User: The target is a BTB domain-containing protein from Cucujiformia, possibly just one domain of it. Where does the starting nanobody sit?

Target: MSGCDFPSVVELNIGGVLYTTSLKTLTSHPDSQLHAIFTGREPITQDAKGRYFLDRDGVLFRYVLDFLRDGTVVLPECFRERERLRREAEKYLLPGLVEAISSESRSRGPGSITVGVKNQIKN

Nanobody: QVQLVESGGGLVRTGGSLRLSCAASGSDVLIIAAKWYRQAPGLQREWIATIFLDDGVEYASSVEGRFTGSRENEETVYLYLNNLEPEDTAVYYCEVTLLNRPNTYWGQGTQVTVSS

The two are predicted to dock like this:
């Protein structure tokens, strides 16, 4: 029997770091690992307090979540963890994020991801 | 164009083994994850394993210990089915996520039939 009903506001425990976000955000990318989990196609563990648990780097998860929310990511100046974040993006099956992290040049076109800019202006 | 081909299914007796193959072909293909699913007649499709780029593999509890996934190279993964039981009879599908492609790709499936 499959029929996992997730709440519309989801509490997560990612490697000990707590997040609260919407089910809509978590399922925003249909081909991602989080979509597979939060549509019930694949299992997920809960911690002792009922939060959905992923044994991954919780600090870097903020950037994964930003990407799910906005379709882009803005990294701090002198960001030193690109390779680690790339590995997280691969584990979450987010090739768009992998590409954004790997870009060596500044974007010039609409819809391009800008990396390393603190004050991204949305149009 | 990307094409994905599953193969290796067939008819086998209870306790037997098969090796399923999932191969992607096309320009600059790199599998970052390959997922195996199966679907028996009248049932919902069931996730059974995920093979990652770093050779990590996750299994559904229903097949853990009997099935083994491995990555042959950037374009090909295998699923070894051991100690097969009649309940393992299904069409087996592979879904791949590729680097620099936004969508996943599916094969047509390969039939596995386990006779008692």
């Amino acid at each position: 029997m499959s029929g996992c009903d997730f709440p519309s506001v989801v509490e997560l425990n990612i490697g000990g770091v707590l997040y609260t976000t919407s089910l809509k955000t978590l399922t925003s990318h249909p081909d991602s690992q989080l979509h597979a989990i939060f549509t019930g196609r694949e299992p997920i563990t809960q911690d002792a307090k009922g939060r959905y648990f992923l044994d991954r780097d919780g600090v870097l998860f903020r950037y994964v979540l930003d990407f799910l929310r906005d379709g882009t990511v803005v990294l701090p100046e002198c960001f030193r963890e690109r390779e680690r974040l790339r590995r997280e993006a691969e584990k979450y099956l987010l090739p768009g994020l992998v590409e954004a992290i790997s870009s060596e040049s500044r974007s010039r076109g609409p819809g391009s991801i800008t990396v390393g800019v603190k004050n991204q202006i949305k149009n | 164009q990307v094409q994905l081909v599953e193969s290796g299914g067939g008819l086998v007796r209870t306790g037997g083994s098969l090796r399923l193959s999932c191969a992607a072909s096309g320009s600059d293909v790199l599998i970052i994850a390959a997922k195996w699913y199966r679907q028996a007649p009248g049932l919902q499709r069931e996730w059974i394993a995920t093979i990652f780029l770093d050779d990590g593999v996750e299994y559904a509890s229903s097949v853990e210990g009997r099935f083994t996934g491995s990555r042959e190279n950037e374009e090909t993964v295998y699923l070894y089915l051991n100690n097969l039981e009649p309940e393992d009879t299904a069409v087996y599908y592979c879904e791949v996520t590729l680097l620099n492609r936004p969508n996943t790709y599916w094969g047509q499936g390969t039939q596995v039939t386990v006779s008692s």

Expert: It spans the target's loop residues Asp31, Arg41, Glu42, Pro43 and Leu93, and helix residues including Gln33, Lys91, Pro95 and Val98. Numbering is sequential along each chain. All structures and binding effects here are computed, not measured.

User: In the nanobody's CDR1, Ala33 rests against target Leu93. What does threonine in its place do?

Expert: The variant is a much poorer predicted binder. It has no reliable pose, but a branched side chain may crowd this spot.

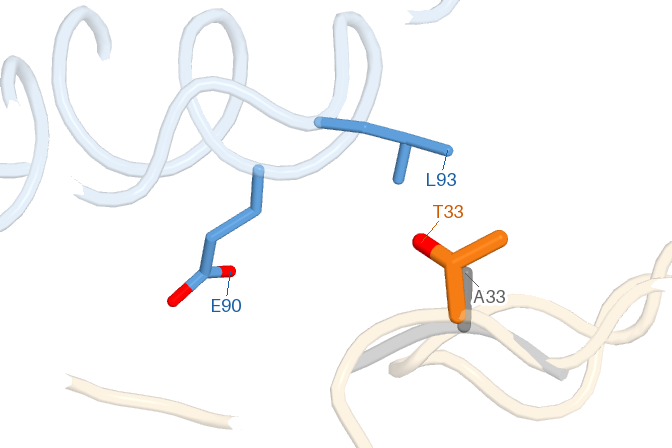
Threonine in place of Ala33, overlaid on the earlier pose near target Glu90 and Leu93, with the old side chain gray, the new orange and target residues blue. Here and below, any dashes link polar atoms that lie close in one sampled model; the text goes by what most predictions agree on, which may be fewer bonds.

User: What about arginine in place of Thr97 and serine in place of Thr104, in CDR3? They touch target Pro95 and hydrogen-bond to target Asp31, respectively.

Expert: Together they are predicted to be very harmful. No dependable pose emerges, and either change could be responsible.

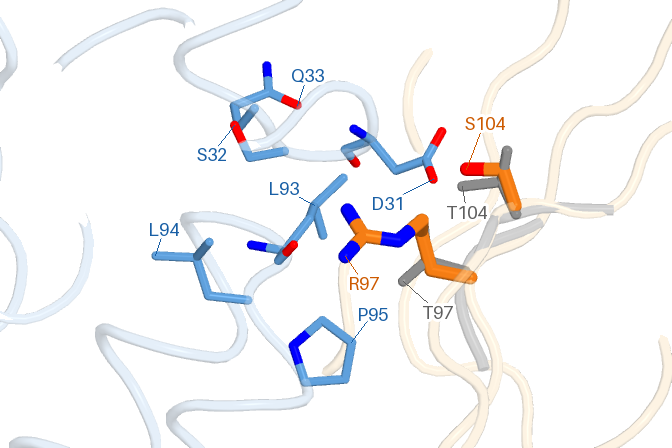
Arginine at 97 and serine at 104, overlaid on the earlier pose near target Asp31 and Pro95.

User: CDR2's Asp54 forms a salt bridge with target Lys91, while Arg101 grazes target Pro95. Suppose glutamate replaces Asp54 and aspartate replaces Arg101?

Expert: That variant badly underperforms in silico. Its placement is uncertain, so the longer acid and the charge reversal cannot be judged separately.

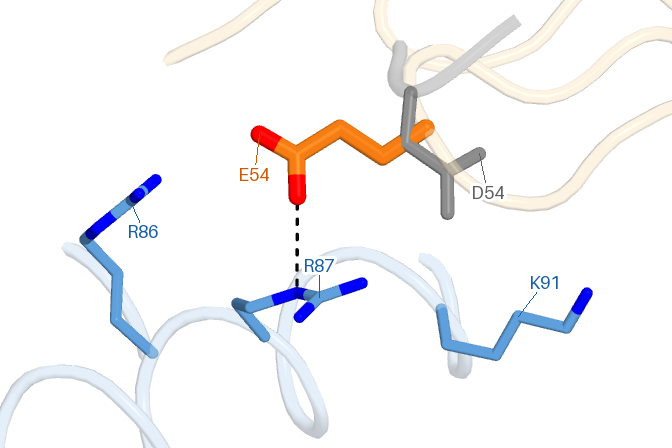
Glutamate in place of Asp54, with target Arg86, Arg87 and Lys91.

User: And aspartate in place of Gly56, a CDR2 residue with no lasting target contact?

Expert: This is predicted to be helpful and becomes the baseline. Asp56 forms a salt bridge with target Lys91, probably reinforcing Asp54's pairing with that positive charge.

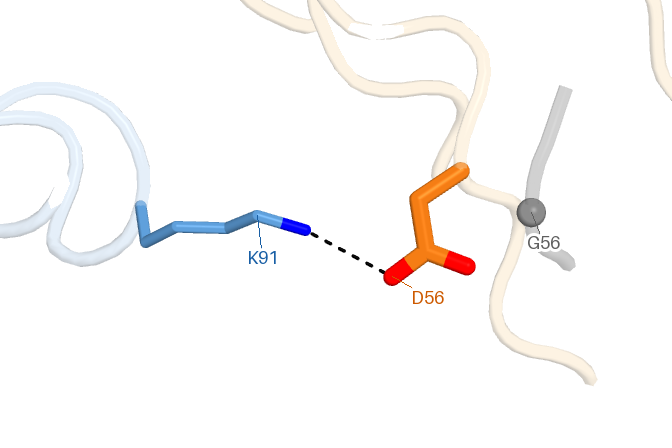
Aspartate in place of Gly56, with target Lys91.

User: Next is glycine in place of Leu53, which brushes target Glu90, plus asparagine in place of Thr104, target Asp31's partner.

Expert: The pair strongly outperforms the baseline in silico and is carried forward. Asn104 hydrogen-bonds with target Asp31 through backbone atoms on both sides, while Gly53 has no persistent contact. Nanobody Ile32 now meets target Glu90, and Thr97 reaches target Leu93. Less bulk and better hydrogen bonding may both improve the fit.

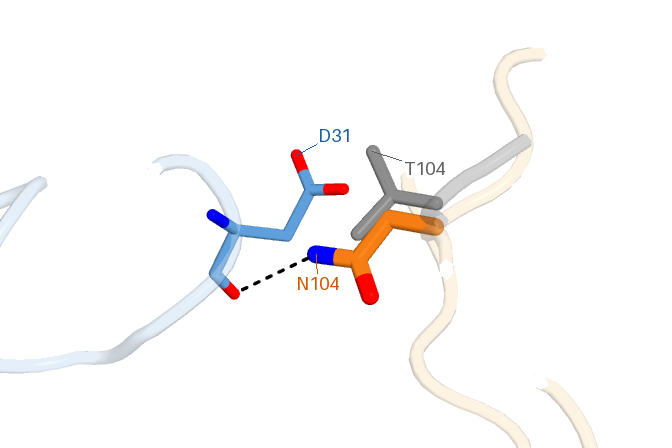
Asparagine in place of Thr104, with target Asp31.

User: How about leucine in place of Ala33, against target Leu93, and asparagine in place of Leu99, against target Val98?

Expert: Predicted binding is far poorer, with no trustworthy pose. Crowding at 33 and a lost hydrophobic contact at 99 are both plausible causes.

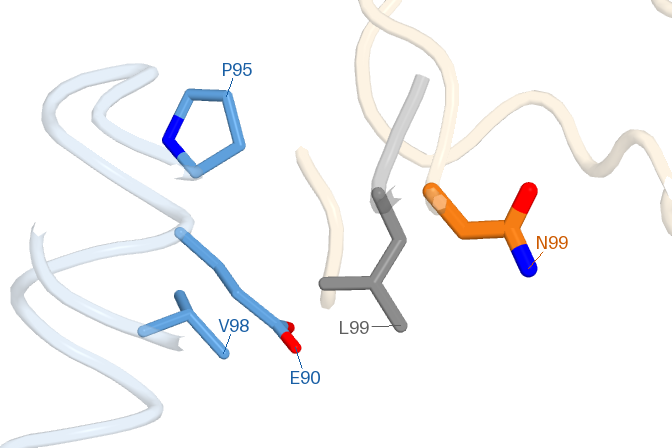
Asparagine in place of Leu99, overlaid on the earlier pose near target Pro95 and Val98.

User: What if valine replaces Leu99, beside target Val98, and arginine replaces Asn104, hydrogen-bonded to target Asp31?

Expert: The combination is predicted to be very harmful. The pose shifts, and the shorter Val99 loses its contact. Arg104 trades the hydrogen bonds for a salt bridge with target Asp31, but approaches target Arg41, which may repel it.

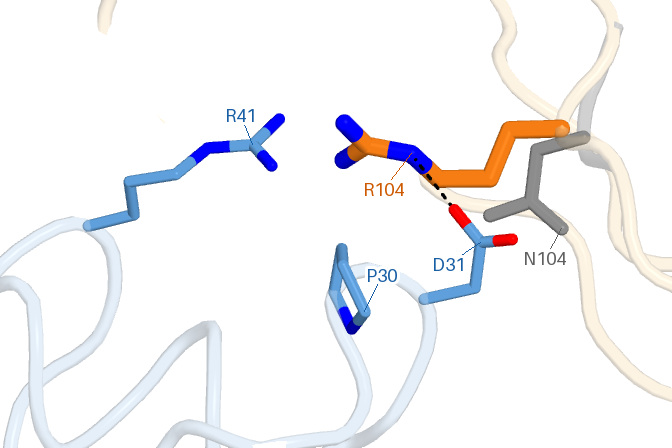
Arginine in place of Asn104 near target Asp31 and Arg41, with the old binder overlaid on the new pose.

User: And arginine in place of Thr97 alone? The threonine lies against target Leu93 and Pro95.

Expert: It makes a much poorer predicted binder. Arg97 keeps only target Pro95, the nanobody shifts, and its Ile32 and Leu99 lose their contacts. A long, charged side chain seems ill suited to this hydrophobic patch.

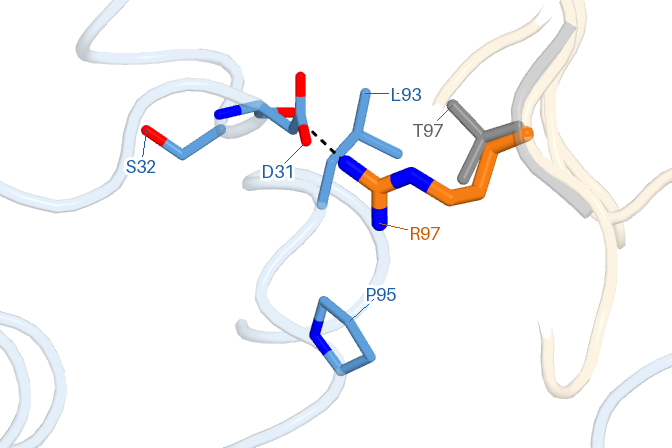
Arginine in place of Thr97 near target Leu93 and Pro95, with the old binder overlaid on the new pose.

User: What happens with tryptophan in place of Asp54, which pairs with target Lys91?

Expert: It underperforms severely in silico. The pose moves and Trp54 meets target Val117. Nanobody Glu58 picks up target Lys91 and Tyr37 hydrogen-bonds to target Glu42, apparently without making up for the original salt bridge.

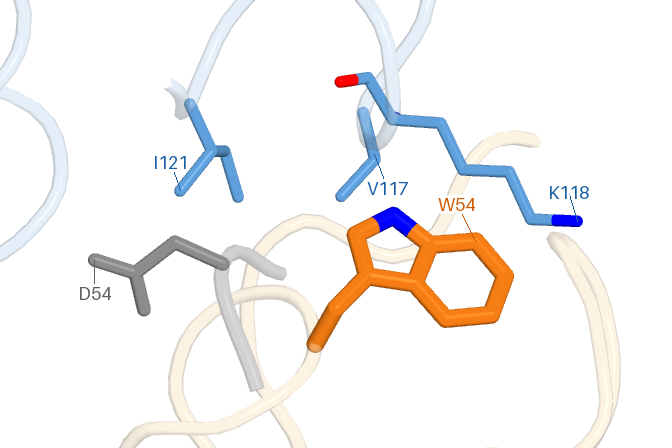
Tryptophan in place of Asp54 near target Val117, with the old binder overlaid on the new pose.

User: Consider glutamate in place of Leu98, which skims target Pro95, with tyrosine in place of Asn104, at target Asp31.

Expert: These are predicted to do substantial harm. Glu98 remains peripheral. Tyr104 lies against target Pro30 and Asp31 without asparagine's hydrogen bonds, a possible cause, although nanobody Asn103 gains a backbone bond to that aspartate.

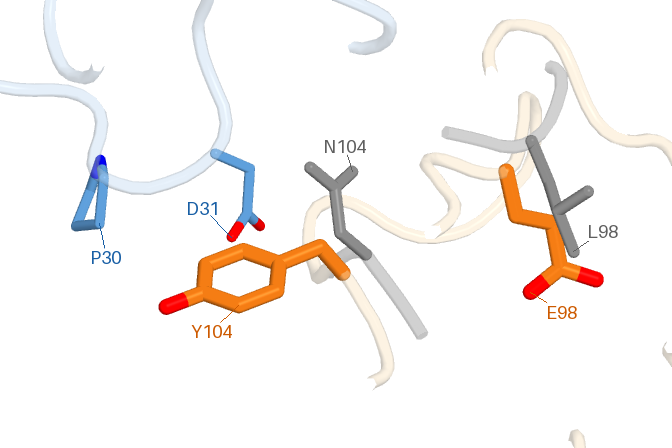
Tyrosine at 104 and glutamate at 98, with target Pro30 and Asp31.

User: Arg101 and Asn103 only graze target Pro95 and Asp31, respectively. What about asparagine in place of Arg101 and alanine in place of Asn103?

Expert: The variant is a far poorer predicted binder. Asn101 loses touch and Ala103 stays marginal, which explains little. Nanobody Asn104 loses its bond to target Asp31's backbone, so the replaced residues may help shape CDR3.

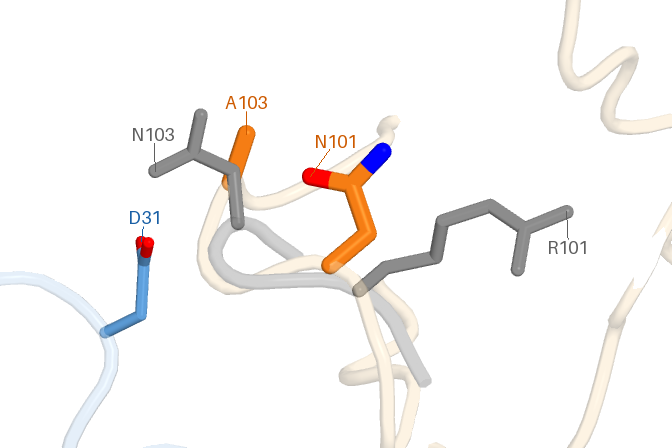
Alanine at 103 and asparagine at 101, with target Asp31.

User: Nanobody Lys35 hydrogen-bonds to target Gln33 and pairs with target Glu42; Asp56 pairs with target Lys91. What of leucine in place of Lys35 and methionine in place of Asp56?

Expert: This variant falls far below the baseline in silico and has no credible pose. Neither uncharged replacement can form a salt bridge, which likely matters.

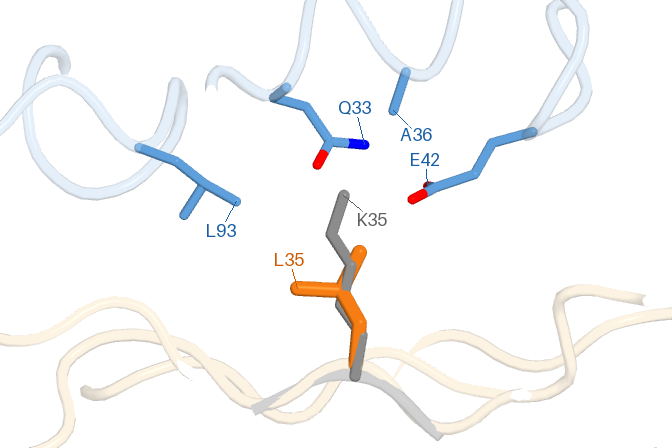
Leucine in place of Lys35, overlaid on the earlier pose near target Gln33 and Glu42.

User: What about glycine in place of Ala33, against target Leu93, and arginine in place of Glu58, which has no stable contact?

Expert: The result is a better predicted binder and the new baseline. Gly33 only brushes target Leu93, and Arg58 has no steady partner. Nanobody Thr50 gains a hydrogen bond to target Glu42, and Phe52 meets target Gln33. Removing a methyl group may allow closer seating, though the charge reversal could also contribute.

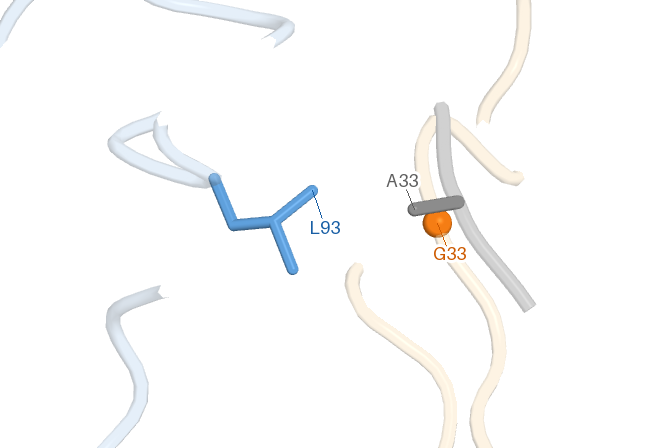
Glycine in place of Ala33, with target Leu93.

User: Suppose the charges stay, with arginine in place of Lys35, at target Gln33 and Glu42, and glutamate in place of Asp56, at target Lys91?

Expert: That is predicted to be strongly harmful. Both salt bridges survive, but Arg35 nears the like-charged target Arg41, and nanobody Thr97 loses target Leu93. Size and shape seem to matter alongside charge.

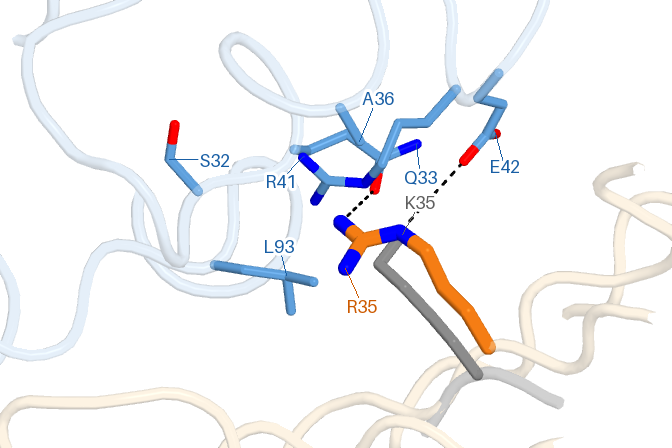
Arginine in place of Lys35, with target Gln33, Ala36, Arg41 and Glu42.

User: And leucine in place of Ile32, beside target Glu90, with aspartate in place of Phe52, which covers target Gln33, Lys91 and Leu93?

Expert: The pair underperforms by a wide margin in silico. Leu32 adds contacts with target Leu93 and Pro95. Asp52 forms a salt bridge with target Lys91 but loses the ring's other partners, and nanobody Asp54 approaches target Glu90. Lost aromatic packing and acid repulsion may outweigh the gains.

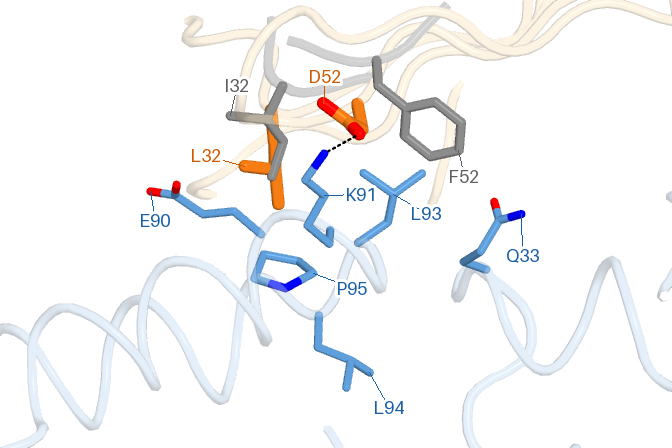
Leucine at 32 and aspartate at 52, with target Gln33, Glu90, Lys91, Leu93 and Pro95.

User: What about histidine in place of Asn103, which skims target Asp31, and lysine in place of Asn104, which hydrogen-bonds to it?

Expert: Predicted binding is poorer. His103 stays marginal, while Lys104 touches target Asp31 without the hydrogen bonds and sits near target Arg41, perhaps unfavorably.

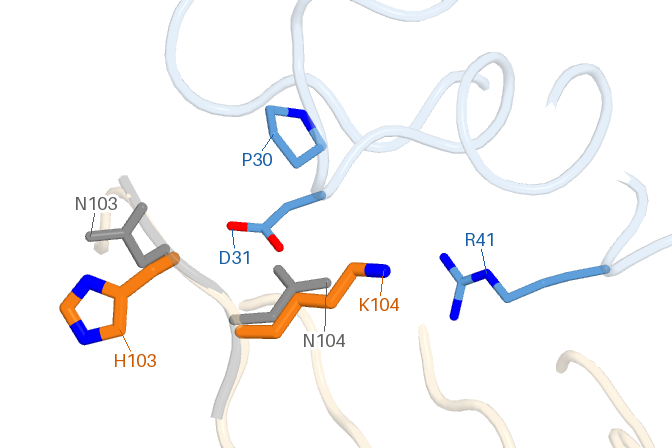
Lysine at 104 and histidine at 103, with target Pro30, Asp31 and Arg41.

User: Which design comes out best overall?

Expert: The one carrying Gly33, Gly53, Asp56, Arg58 and Asn104. It is a far better predicted binder than the start, with a confidently modelled interface.

Final nanobody: QVQLVESGGGLVRTGGSLRLSCAASGSDVLIIGAKWYRQAPGLQREWIATIFGDDDVRYASSVEGRFTGSRENEETVYLYLNNLEPEDTAVYYCEVTLLNRPNNYWGQGTQVTVSS

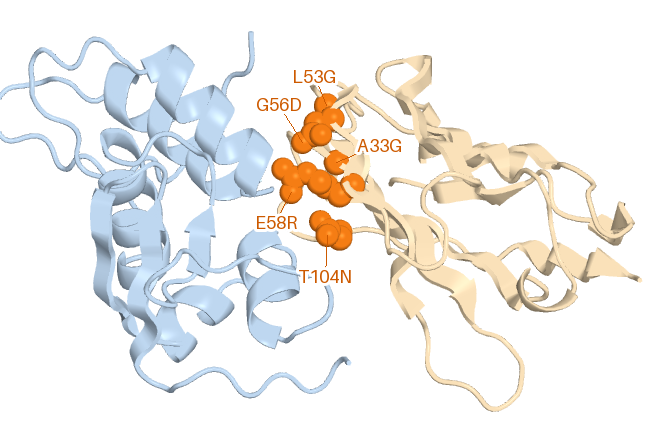
The final complex, with the target pale blue, the binder pale orange and changed side chains as orange spheres.

User: So what does this target want from a binder?

Expert: The predictions favor aspartates at nanobody positions 54 and 56 for target Lys91, lysine at 35 for target Gln33 and Glu42, and asparagine at 104 for target Asp31. Nanobody Trp47 and Thr50 also hydrogen-bond to target Glu42. Aromatic Phe52, compact Thr97 and hydrophobic Leu99 cover the surface around target Leu93, Pro95 and Val98, and position 33 does best small.

They disfavor threonine at 33, arginine at 97 and tryptophan at 54. Positive side chains at 104, near target Arg41, and longer replacements at 35 and 56 also look unfavorable, though those were only tried in paired changes.